Nanobody Design Against a Metallo-Beta-Lactamase Domain Protein

The target is a metallo-beta-lactamase domain-containing protein from Alphaproteobacteria: MHTTNYFDTLILPSPDCPVEVAGAPKKPGTVAAMQYERLLADPYRFTSDDLQFEIFADRKEMEAEDRGPARMEYFSKGQPCLRSSPLVKTLGWALHHDGEGRVALVDPVSPAFAELMARDDITKRPGLRSKRA

Our starting nanobody, numbered sequentially along its chain, is: QVQLQESGGGLVQPGGSLTLSCAASGYTFSEWAMGWFRQAPGKENEGVAAISDDGDSTTYADSVKGRFTISRDNAKDTVYLRMNSLKPEDTAIYYCASGWRVTLSRRYYVYWGQGTQVTVSS

Predicted complex (target, then binder):
Amino acid sequence: MHTTNYFDTLILPSPDCPVEVAGAPKKPGTVAAMQYERLLADPYRFTSDDLQFEIFADRKEMEAEDRGPARMEYFSKGQPCLRSSPLVKTLGWALHHDGEGRVALVDPVSPAFAELMARDDITKRPGLRSKRA
Amino acid sequence: QVQLQESGGGLVQPGGSLTLSCAASGYTFSEWAMGWFRQAPGKENEGVAAISDDGDSTTYADSVKGRFTISRDNAKDTVYLRMNSLKPEDTAIYYCASGWRVTLSRRYYVYWGQGTQVTVSS
């Protein structure tokens, strides 16, 4: 079984992210918009796996009884991690995964970001590039 | 454990050349932008040159444009600074750093080397 989870890891904005100021997704109902809304409402409630599967399932309008088997199938194959999310690639956000893998949005200009950057026990990784090399 | 180690510094006469190297280990070097910074005695740390993770974008401080060239070799996990036409004003400790944006601003850099001394003197 595969996972998209990170632990004690701060995902930084991607190297080619075009903005310095973090912002909300403009189009409602996209995967990025759903990620943004859920992480904004409930910091550190969801792991990356929880967030990504539940959005996938909600977009397919899955019934609750189908979600268990669907989750097993979903993670039977590799899935993109949050380093590929427009939140870090184009919208200027950082994403903190805590020691239990639970995710929060972090604004790079916030005091919270500065505190995380100063911690030596948190791995830092840039988001993936949007543009081909 | 991330480690950045500079080498290639030394004493050189005005007009001379040096090439600095910075060897990286303990992380995925090719994911990171790299920068060179310098600090002269009694002065603030300043950005000198920066290069994108894939090497396609560079930026330079006005004081070094046309004289310094930043480059990287992702197969060797190494970033370089070729310094030509050196002036006494270039005397400083030079640091390499890894960051998430191609910029001369220190705020975007996470991992830092220990520094190598460059002295330009008659």

Every structure and binding outcome here is computed, not measured.

Trial 1. We swap the binder's Trp100 to Phe and Arg101 to Phe, both in CDR3. The tryptophan rests on the target's Leu12, Pro13, Phe113 and Met117, while the arginine pairs with Glu20 and hydrogen-bonds to the backbone of Cys17 and Val19. Predicted binding is much weaker. No reliable pose emerges, perhaps because phenylalanine cannot make arginine's polar bonds. The starting design remains the parent, our best so far.

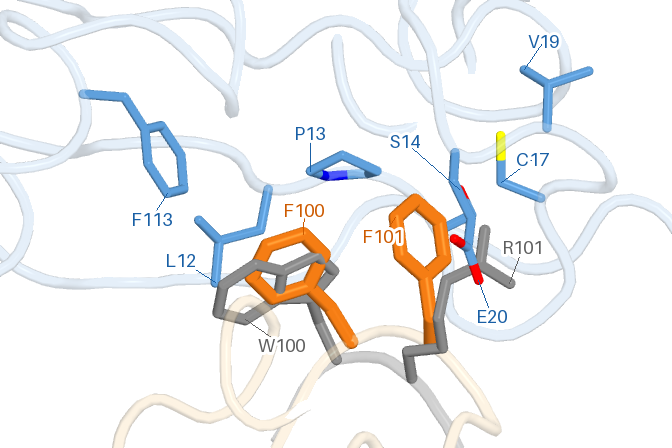
Trp100 to Phe and Arg101 to Phe near the target's Leu12, Pro13 and Glu20, with old side chains gray, new ones orange and target residues blue. Here and below, any dashes link polar atoms that lie close in one sampled model; the text counts only contacts that most of the models share.

Trial 2. Next come Arg101 to Lys, Tyr108 to His and Tyr111 to Arg. Arg101 pairs with the target's Glu20, and the tyrosines only graze Glu20 and Lys124, respectively. Computed binding drops sharply, so the parent stays. The pose is uncertain, and keeping a positive charge at 101 does not rescue this combination.

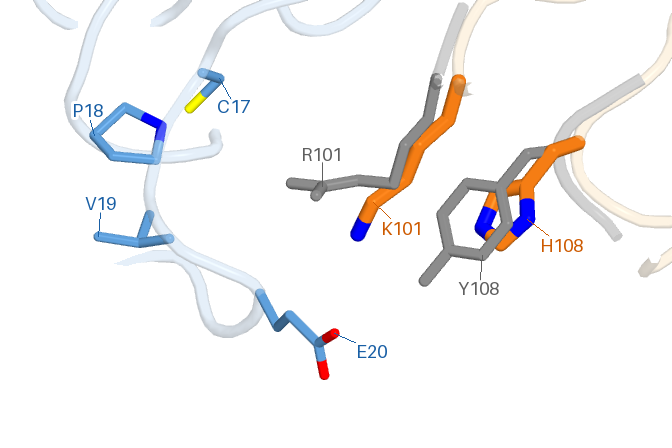
Arg101 to Lys and Tyr108 to His beside the target's Cys17, Val19 and Glu20.

Trial 3. We try Trp100 to Tyr, on the target's hydrophobic patch around Leu12, with Arg101 to Phe, at the salt bridge to Glu20. This design is predicted to bind far worse and is dropped. Again it has no dependable pose. Every variant so far lacks Arg101, making its loss a suspect.

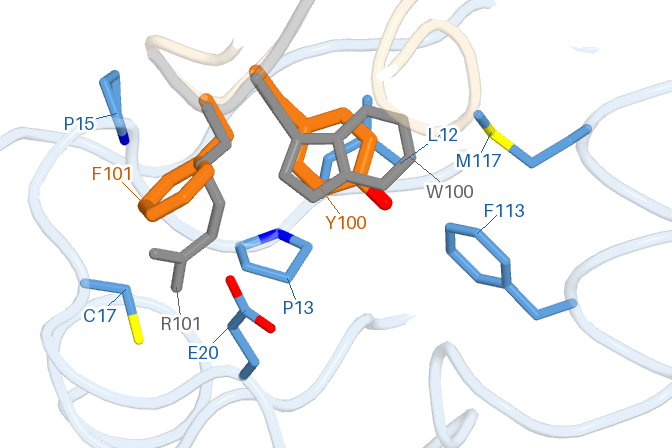
Trp100 to Tyr and Arg101 to Phe with the target's Leu12, Phe113 and Glu20.

Trial 4. The swaps are Asp54 to Ile, Trp100 to Tyr and Arg107 to Lys. Asp54, in CDR2, pairs with the target's Arg129, Trp100 covers the hydrophobic patch, and Arg107 brushes the target's Val109. Computed binding goes up, and this becomes the parent. Ile54 lies against Arg129, Tyr100 keeps the patch except Met117, and Lys107 makes no lasting contact. The binder's Asp56 now pairs with Arg129, and its Tyr108 hydrogen-bonds to Glu20 as Arg101 loses that salt bridge. No swap can take sole credit, but Tyr100 is evidently tolerated, which points to Phe101 as the trouble in trial 3.

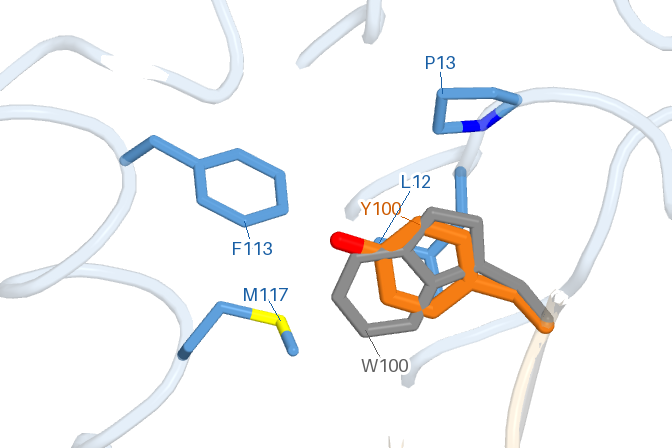
Trp100 to Tyr against the target's Leu12, Pro13, Phe113 and Met117.

Trial 5. Now we combine Asp53 to Asn with Tyr100 to Gln. The aspartate touches the target's Pro15 and pairs with Arg129, and the tyrosine sits on Leu12, Pro13 and Phe113. The pair is expected to reduce affinity greatly, and we keep the parent. No convincing pose is found. Losing the charge, losing the ring, or both could be responsible.

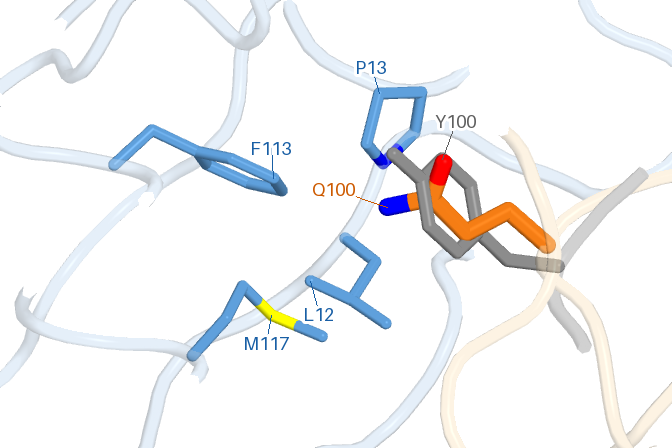
Tyr100 to Gln near the target's Leu12, Pro13 and Phe113.

Trial 6. We swap Asp53 to Tyr and Ile54 to Asp, where both old residues touch the target's Arg129, the aspartate through a salt bridge. Predicted binding is far weaker, and the parent stands. Tyr53 hydrogen-bonds to Arg129, but Asp54 finds no stable partner and the binder's Asp56 loses its bridge, although Arg101 regains Glu20. A hydrogen bond seems a poor substitute for charge pairing here.

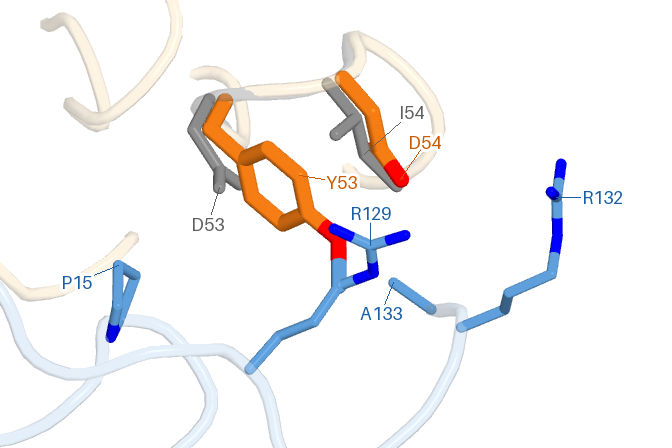
Asp53 to Tyr and Ile54 to Asp around the target's Pro15 and Arg129.

Trial 7. Here we make Asp53 to Gly, Asp56 to Glu and Tyr100 to Phe. Both aspartates pair with the target's Arg129, and the tyrosine lies on the hydrophobic patch. Computed binding falls steeply, so none is kept. Gly53 hardly reaches Arg129, Glu56 sits near the like-charged Asp16 of the target, and the binder's Tyr108 loses its bond to Glu20. Phe100 preserves the tyrosine's contacts, so the CDR2 swaps are the likelier cause.

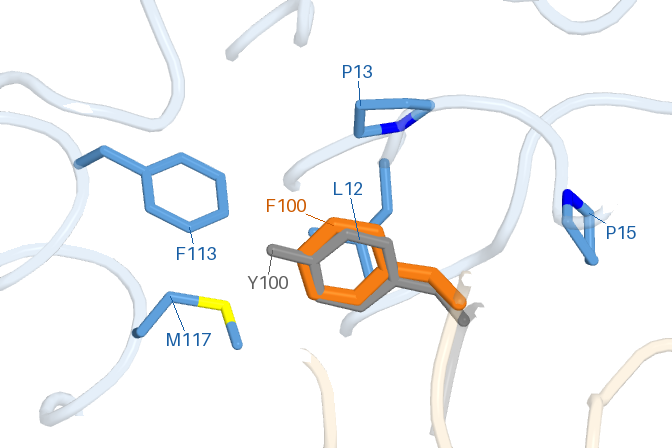
Tyr100 to Phe among the target's Leu12, Pro13 and Phe113.

Trial 8. We pair Tyr108 to Ser with Val110 to Phe. The tyrosine hydrogen-bonds to the target's Glu20, and the valine touches Met117 and Lys124. Together they are predicted to strengthen binding, giving a new parent. Phe110 additionally reaches Leu12, while Ser108 just skims Met117. The binder's Tyr100 now meets Met117, and Arg101 recovers Glu20, possibly because the smaller serine leaves room. These gains apparently outweigh the lost binder-to-target bonds from Glu31 to Arg125, Asp56 to Arg129 and Arg101 to the Cys17 backbone.

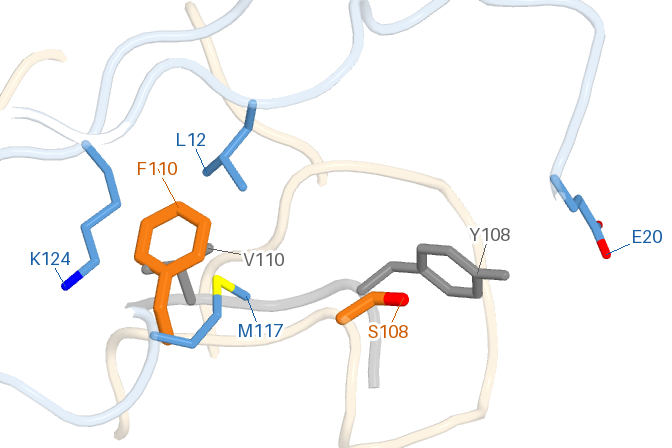
Val110 to Phe and Tyr108 to Ser with the target's Leu12, Glu20, Met117 and Lys124.

Trial 9. We swap Phe110 to Ala, removing a ring that touches the target's Leu12, Met117 and Lys124. The design is predicted to bind better and becomes the parent. Ala110 keeps Met117 and Lys124, and the binder's Trp32 loses touch with Arg125. The neighboring binder residue, Tyr111, now settles against Lys124 and hydrogen-bonds to its backbone. A small side chain at 110 probably lets the loop approach this target strand more closely.

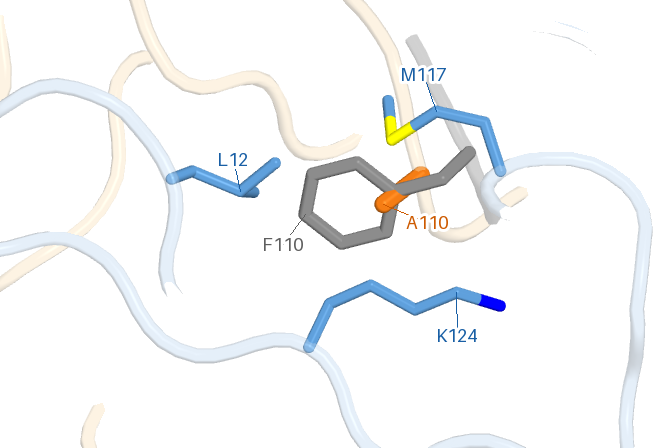
Phe110 to Ala beside the target's Leu12, Met117 and Lys124.

Trial 10. In CDR1 we try Glu31 to Met. The glutamate forms a salt bridge with the target's Arg83 and rests on Pro126. Predicted binding is weaker, so Glu31 stays. Methionine makes only glancing contact with Pro15, Arg83, Pro126 and Leu128. It has a similar reach but no charge, which suggests that the salt bridge matters.

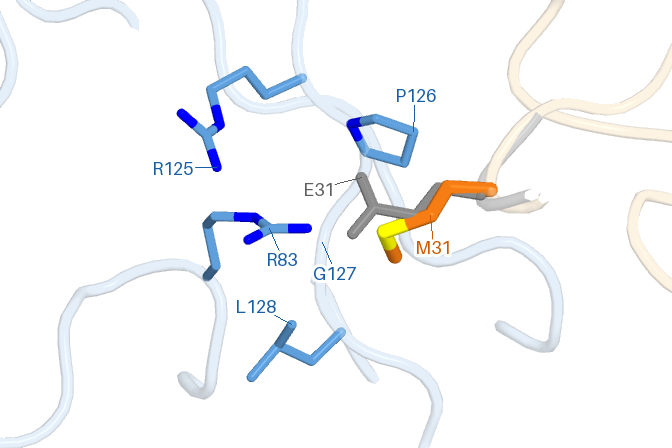
Glu31 to Met near the target's Arg83, Pro126 and Leu128.

Trial 11. The swap is Tyr100 to Ile, where the ring spans the target's Leu12, Pro13, Phe113 and Met117. Computed binding goes down, and the parent is retained. Isoleucine holds the patch except Met117, and the binder's Arg101 loses its bridge to Glu20. Hydrophobic character alone seems insufficient without the ring's reach.

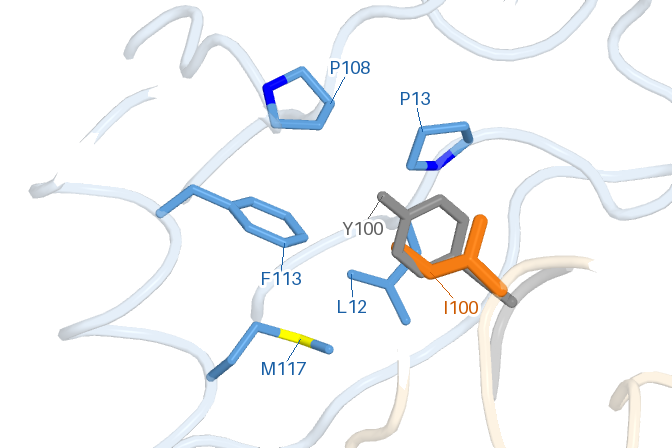
Tyr100 to Ile facing the target's Leu12, Pro13, Phe113 and Met117.

Trial 12. We combine Trp32 to Ile with Arg101 to Ala. The tryptophan lies against the target's Leu12, Lys124 and Pro126, and the arginine pairs with Glu20. This is predicted to weaken binding severely, and we discard it. The binder cannot be placed reliably, plausibly because a broad packing surface and a charge pair disappear together.

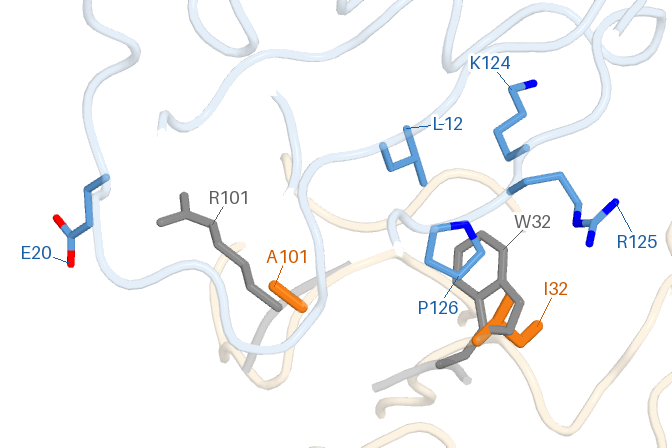
Trp32 to Ile and Arg101 to Ala with the target's Leu12, Glu20, Lys124 and Pro126.

Trial 13. Next are Trp32 to Tyr, Asp53 to Trp and Tyr100 to Ser. The old rings both touch the target's Leu12 and nearby residues, while the aspartate meets Pro15 and Arg129. The variant is predicted to bind much worse, leaving the parent in place. With all three CDRs altered and no trustworthy pose, we cannot apportion the loss.

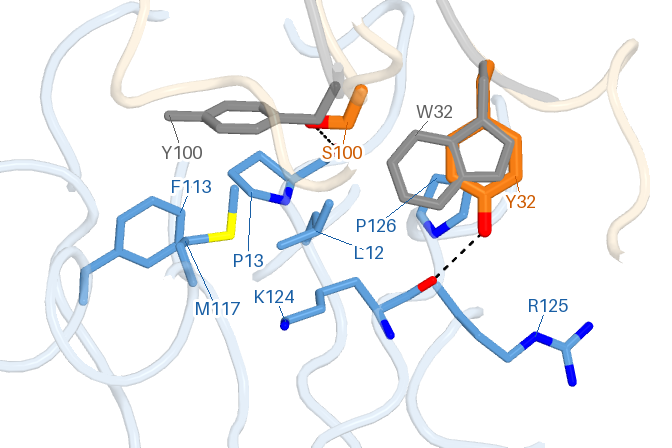
Tyr100 to Ser and Trp32 to Tyr around the target's Leu12, Phe113, Lys124 and Pro126.

Trial 14. We swap Ala110 to Tyr and Tyr111 to Asp. The alanine touches the target's Met117 and Lys124, and the tyrosine lies along Lys124, bonding to its backbone. Predicted binding is much weaker, and neither is kept. There is no clear pose to inspect. Position 110 has accommodated a ring before, so losing Tyr111 may be a substantial part of the cost.

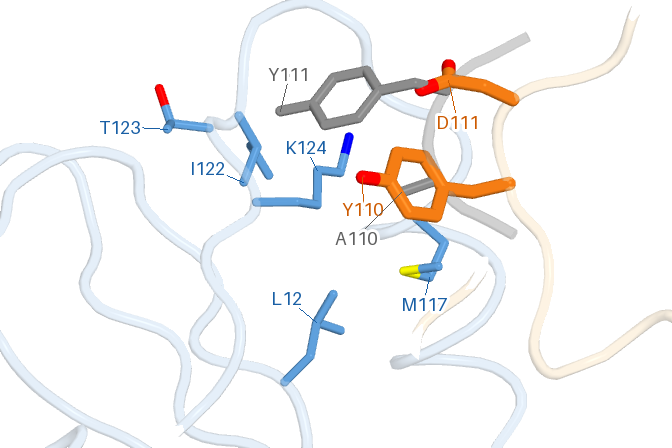
Ala110 to Tyr and Tyr111 to Asp by the target's Met117, Thr123 and Lys124.

Trial 15. Now we make Glu31 to Leu, Trp32 to Phe and Ile54 to Asp. On the target, the glutamate meets Arg83 and Pro126, the tryptophan Leu12, Lys124 and Pro126, and the isoleucine Arg129 and Ala133. These swaps are expected to reduce affinity sharply, so the parent holds. Leu31 and Phe32 retain only Pro126, and the binder's Asp53 leaves Pro15. Asp54 does pair with Arg129, but that apparently cannot offset the losses.

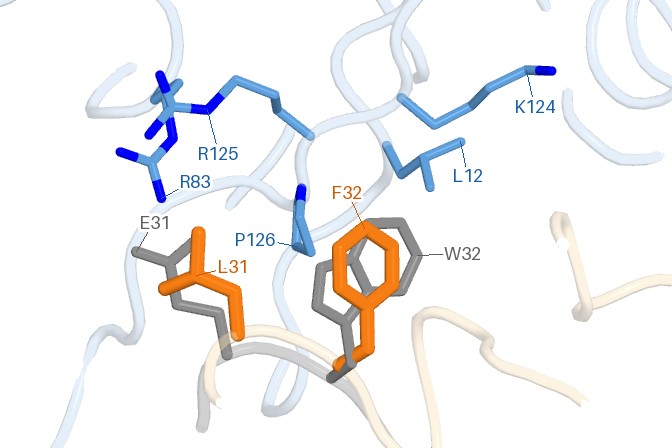
Trp32 to Phe and Glu31 to Leu near the target's Leu12, Arg83, Lys124 and Pro126.

Trial 16. We try Asp53 to Lys, reversing the charge of a residue that touches the target's Pro15 and pairs with Arg129. Computed binding goes down a long way, and Asp53 stays. Lysine still touches Arg129, but the salt bridge is gone, and the binder's Ile54 loses Arg129 and Ala133. Like charges probably unsettle this part of CDR2.

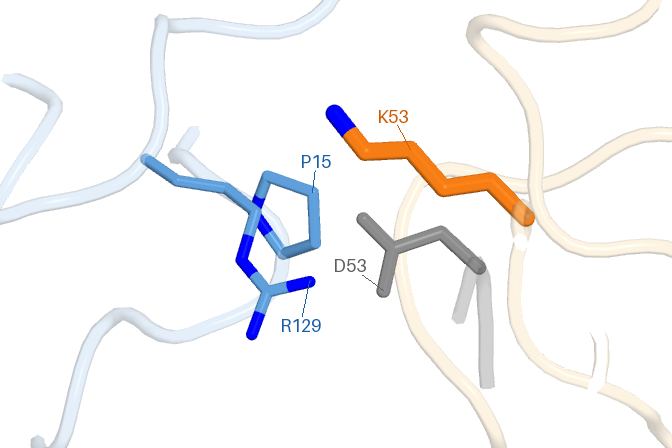
Asp53 to Lys beside the target's Pro15 and Arg129.

Trial 17. We swap Tyr100 to Val, on the target's Leu12, Pro13, Phe113 and Met117. Predicted binding is far weaker, and the tyrosine is kept. Valine reaches only Leu12 and Pro13, and the binder's Arg101 loses Glu20. The penalty exceeds isoleucine's, consistent with a shorter side chain also missing Phe113.

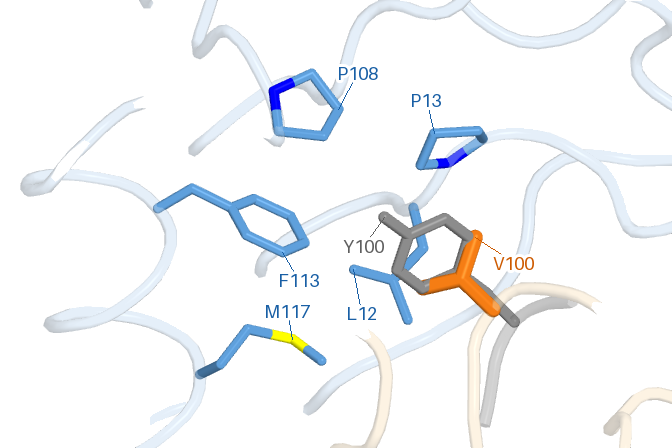
Tyr100 to Val opposite the target's Leu12, Pro13, Phe113 and Met117.

Trial 18. Tyr100 to Gly removes the side chain covering that same target patch. The design is predicted to bind far worse, and the parent stays. Glycine merely grazes the target from Leu12 to Pro15. The binder's Arg101 trades Glu20 for backbone bonds to Cys17 and Val19, and Asp53 packs against Arg129, but neither seems to compensate for the uncovered patch.

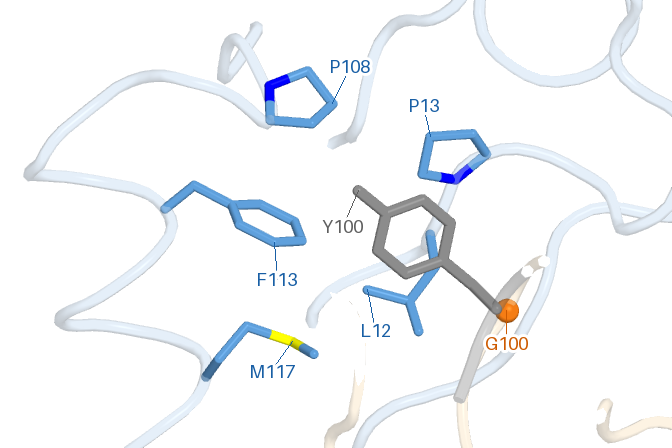
Tyr100 to Gly with the target's Leu12, Pro13, Phe113 and Met117.

The best design overall comes from trial 9 and carries Asp54 to Ile, Trp100 to Tyr, Arg107 to Lys, Tyr108 to Ser and Val110 to Ala. It is predicted to bind far better than the start, with a confidently modelled interface.

Its sequence is: QVQLQESGGGLVQPGGSLTLSCAASGYTFSEWAMGWFRQAPGKENEGVAAISDIGDSTTYADSVKGRFTISRDNAKDTVYLRMNSLKPEDTAIYYCASGYRVTLSRKSYAYWGQGTQVTVSS

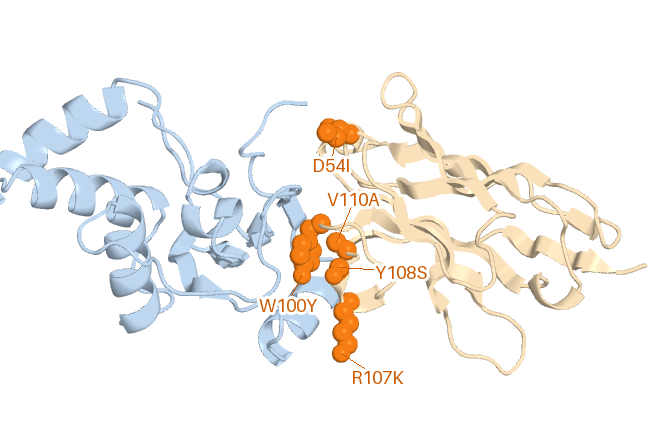
The final complex, with the target pale blue, the binder pale orange and the side chains that differ from the start as orange spheres.

So what does this target want? The predictions favor an aromatic ring at binder position 100, with tyrosine spanning the target's Leu12, Pro13, Phe113 and Met117. They favor acids at 31 and 53, facing the target's Arg83 and Arg129. They also prefer alanine to phenylalanine at 110, where it leaves the binder's Tyr111 resting on the target's Lys124.

The evidence is less direct for the binder's Trp32, on the target's Leu12, Lys124 and Pro126, for its Ile54, on Arg129 and Ala133, and for its Arg101, opposite Glu20. None is swapped alone, though every variant replacing one of these has much weaker predicted binding. The binder's Lys107 and Ser108 are likewise never tested separately. The predictions argue against small or aliphatic side chains at 100, an uncharged residue at 31, and removing or reversing the negative charge at 53.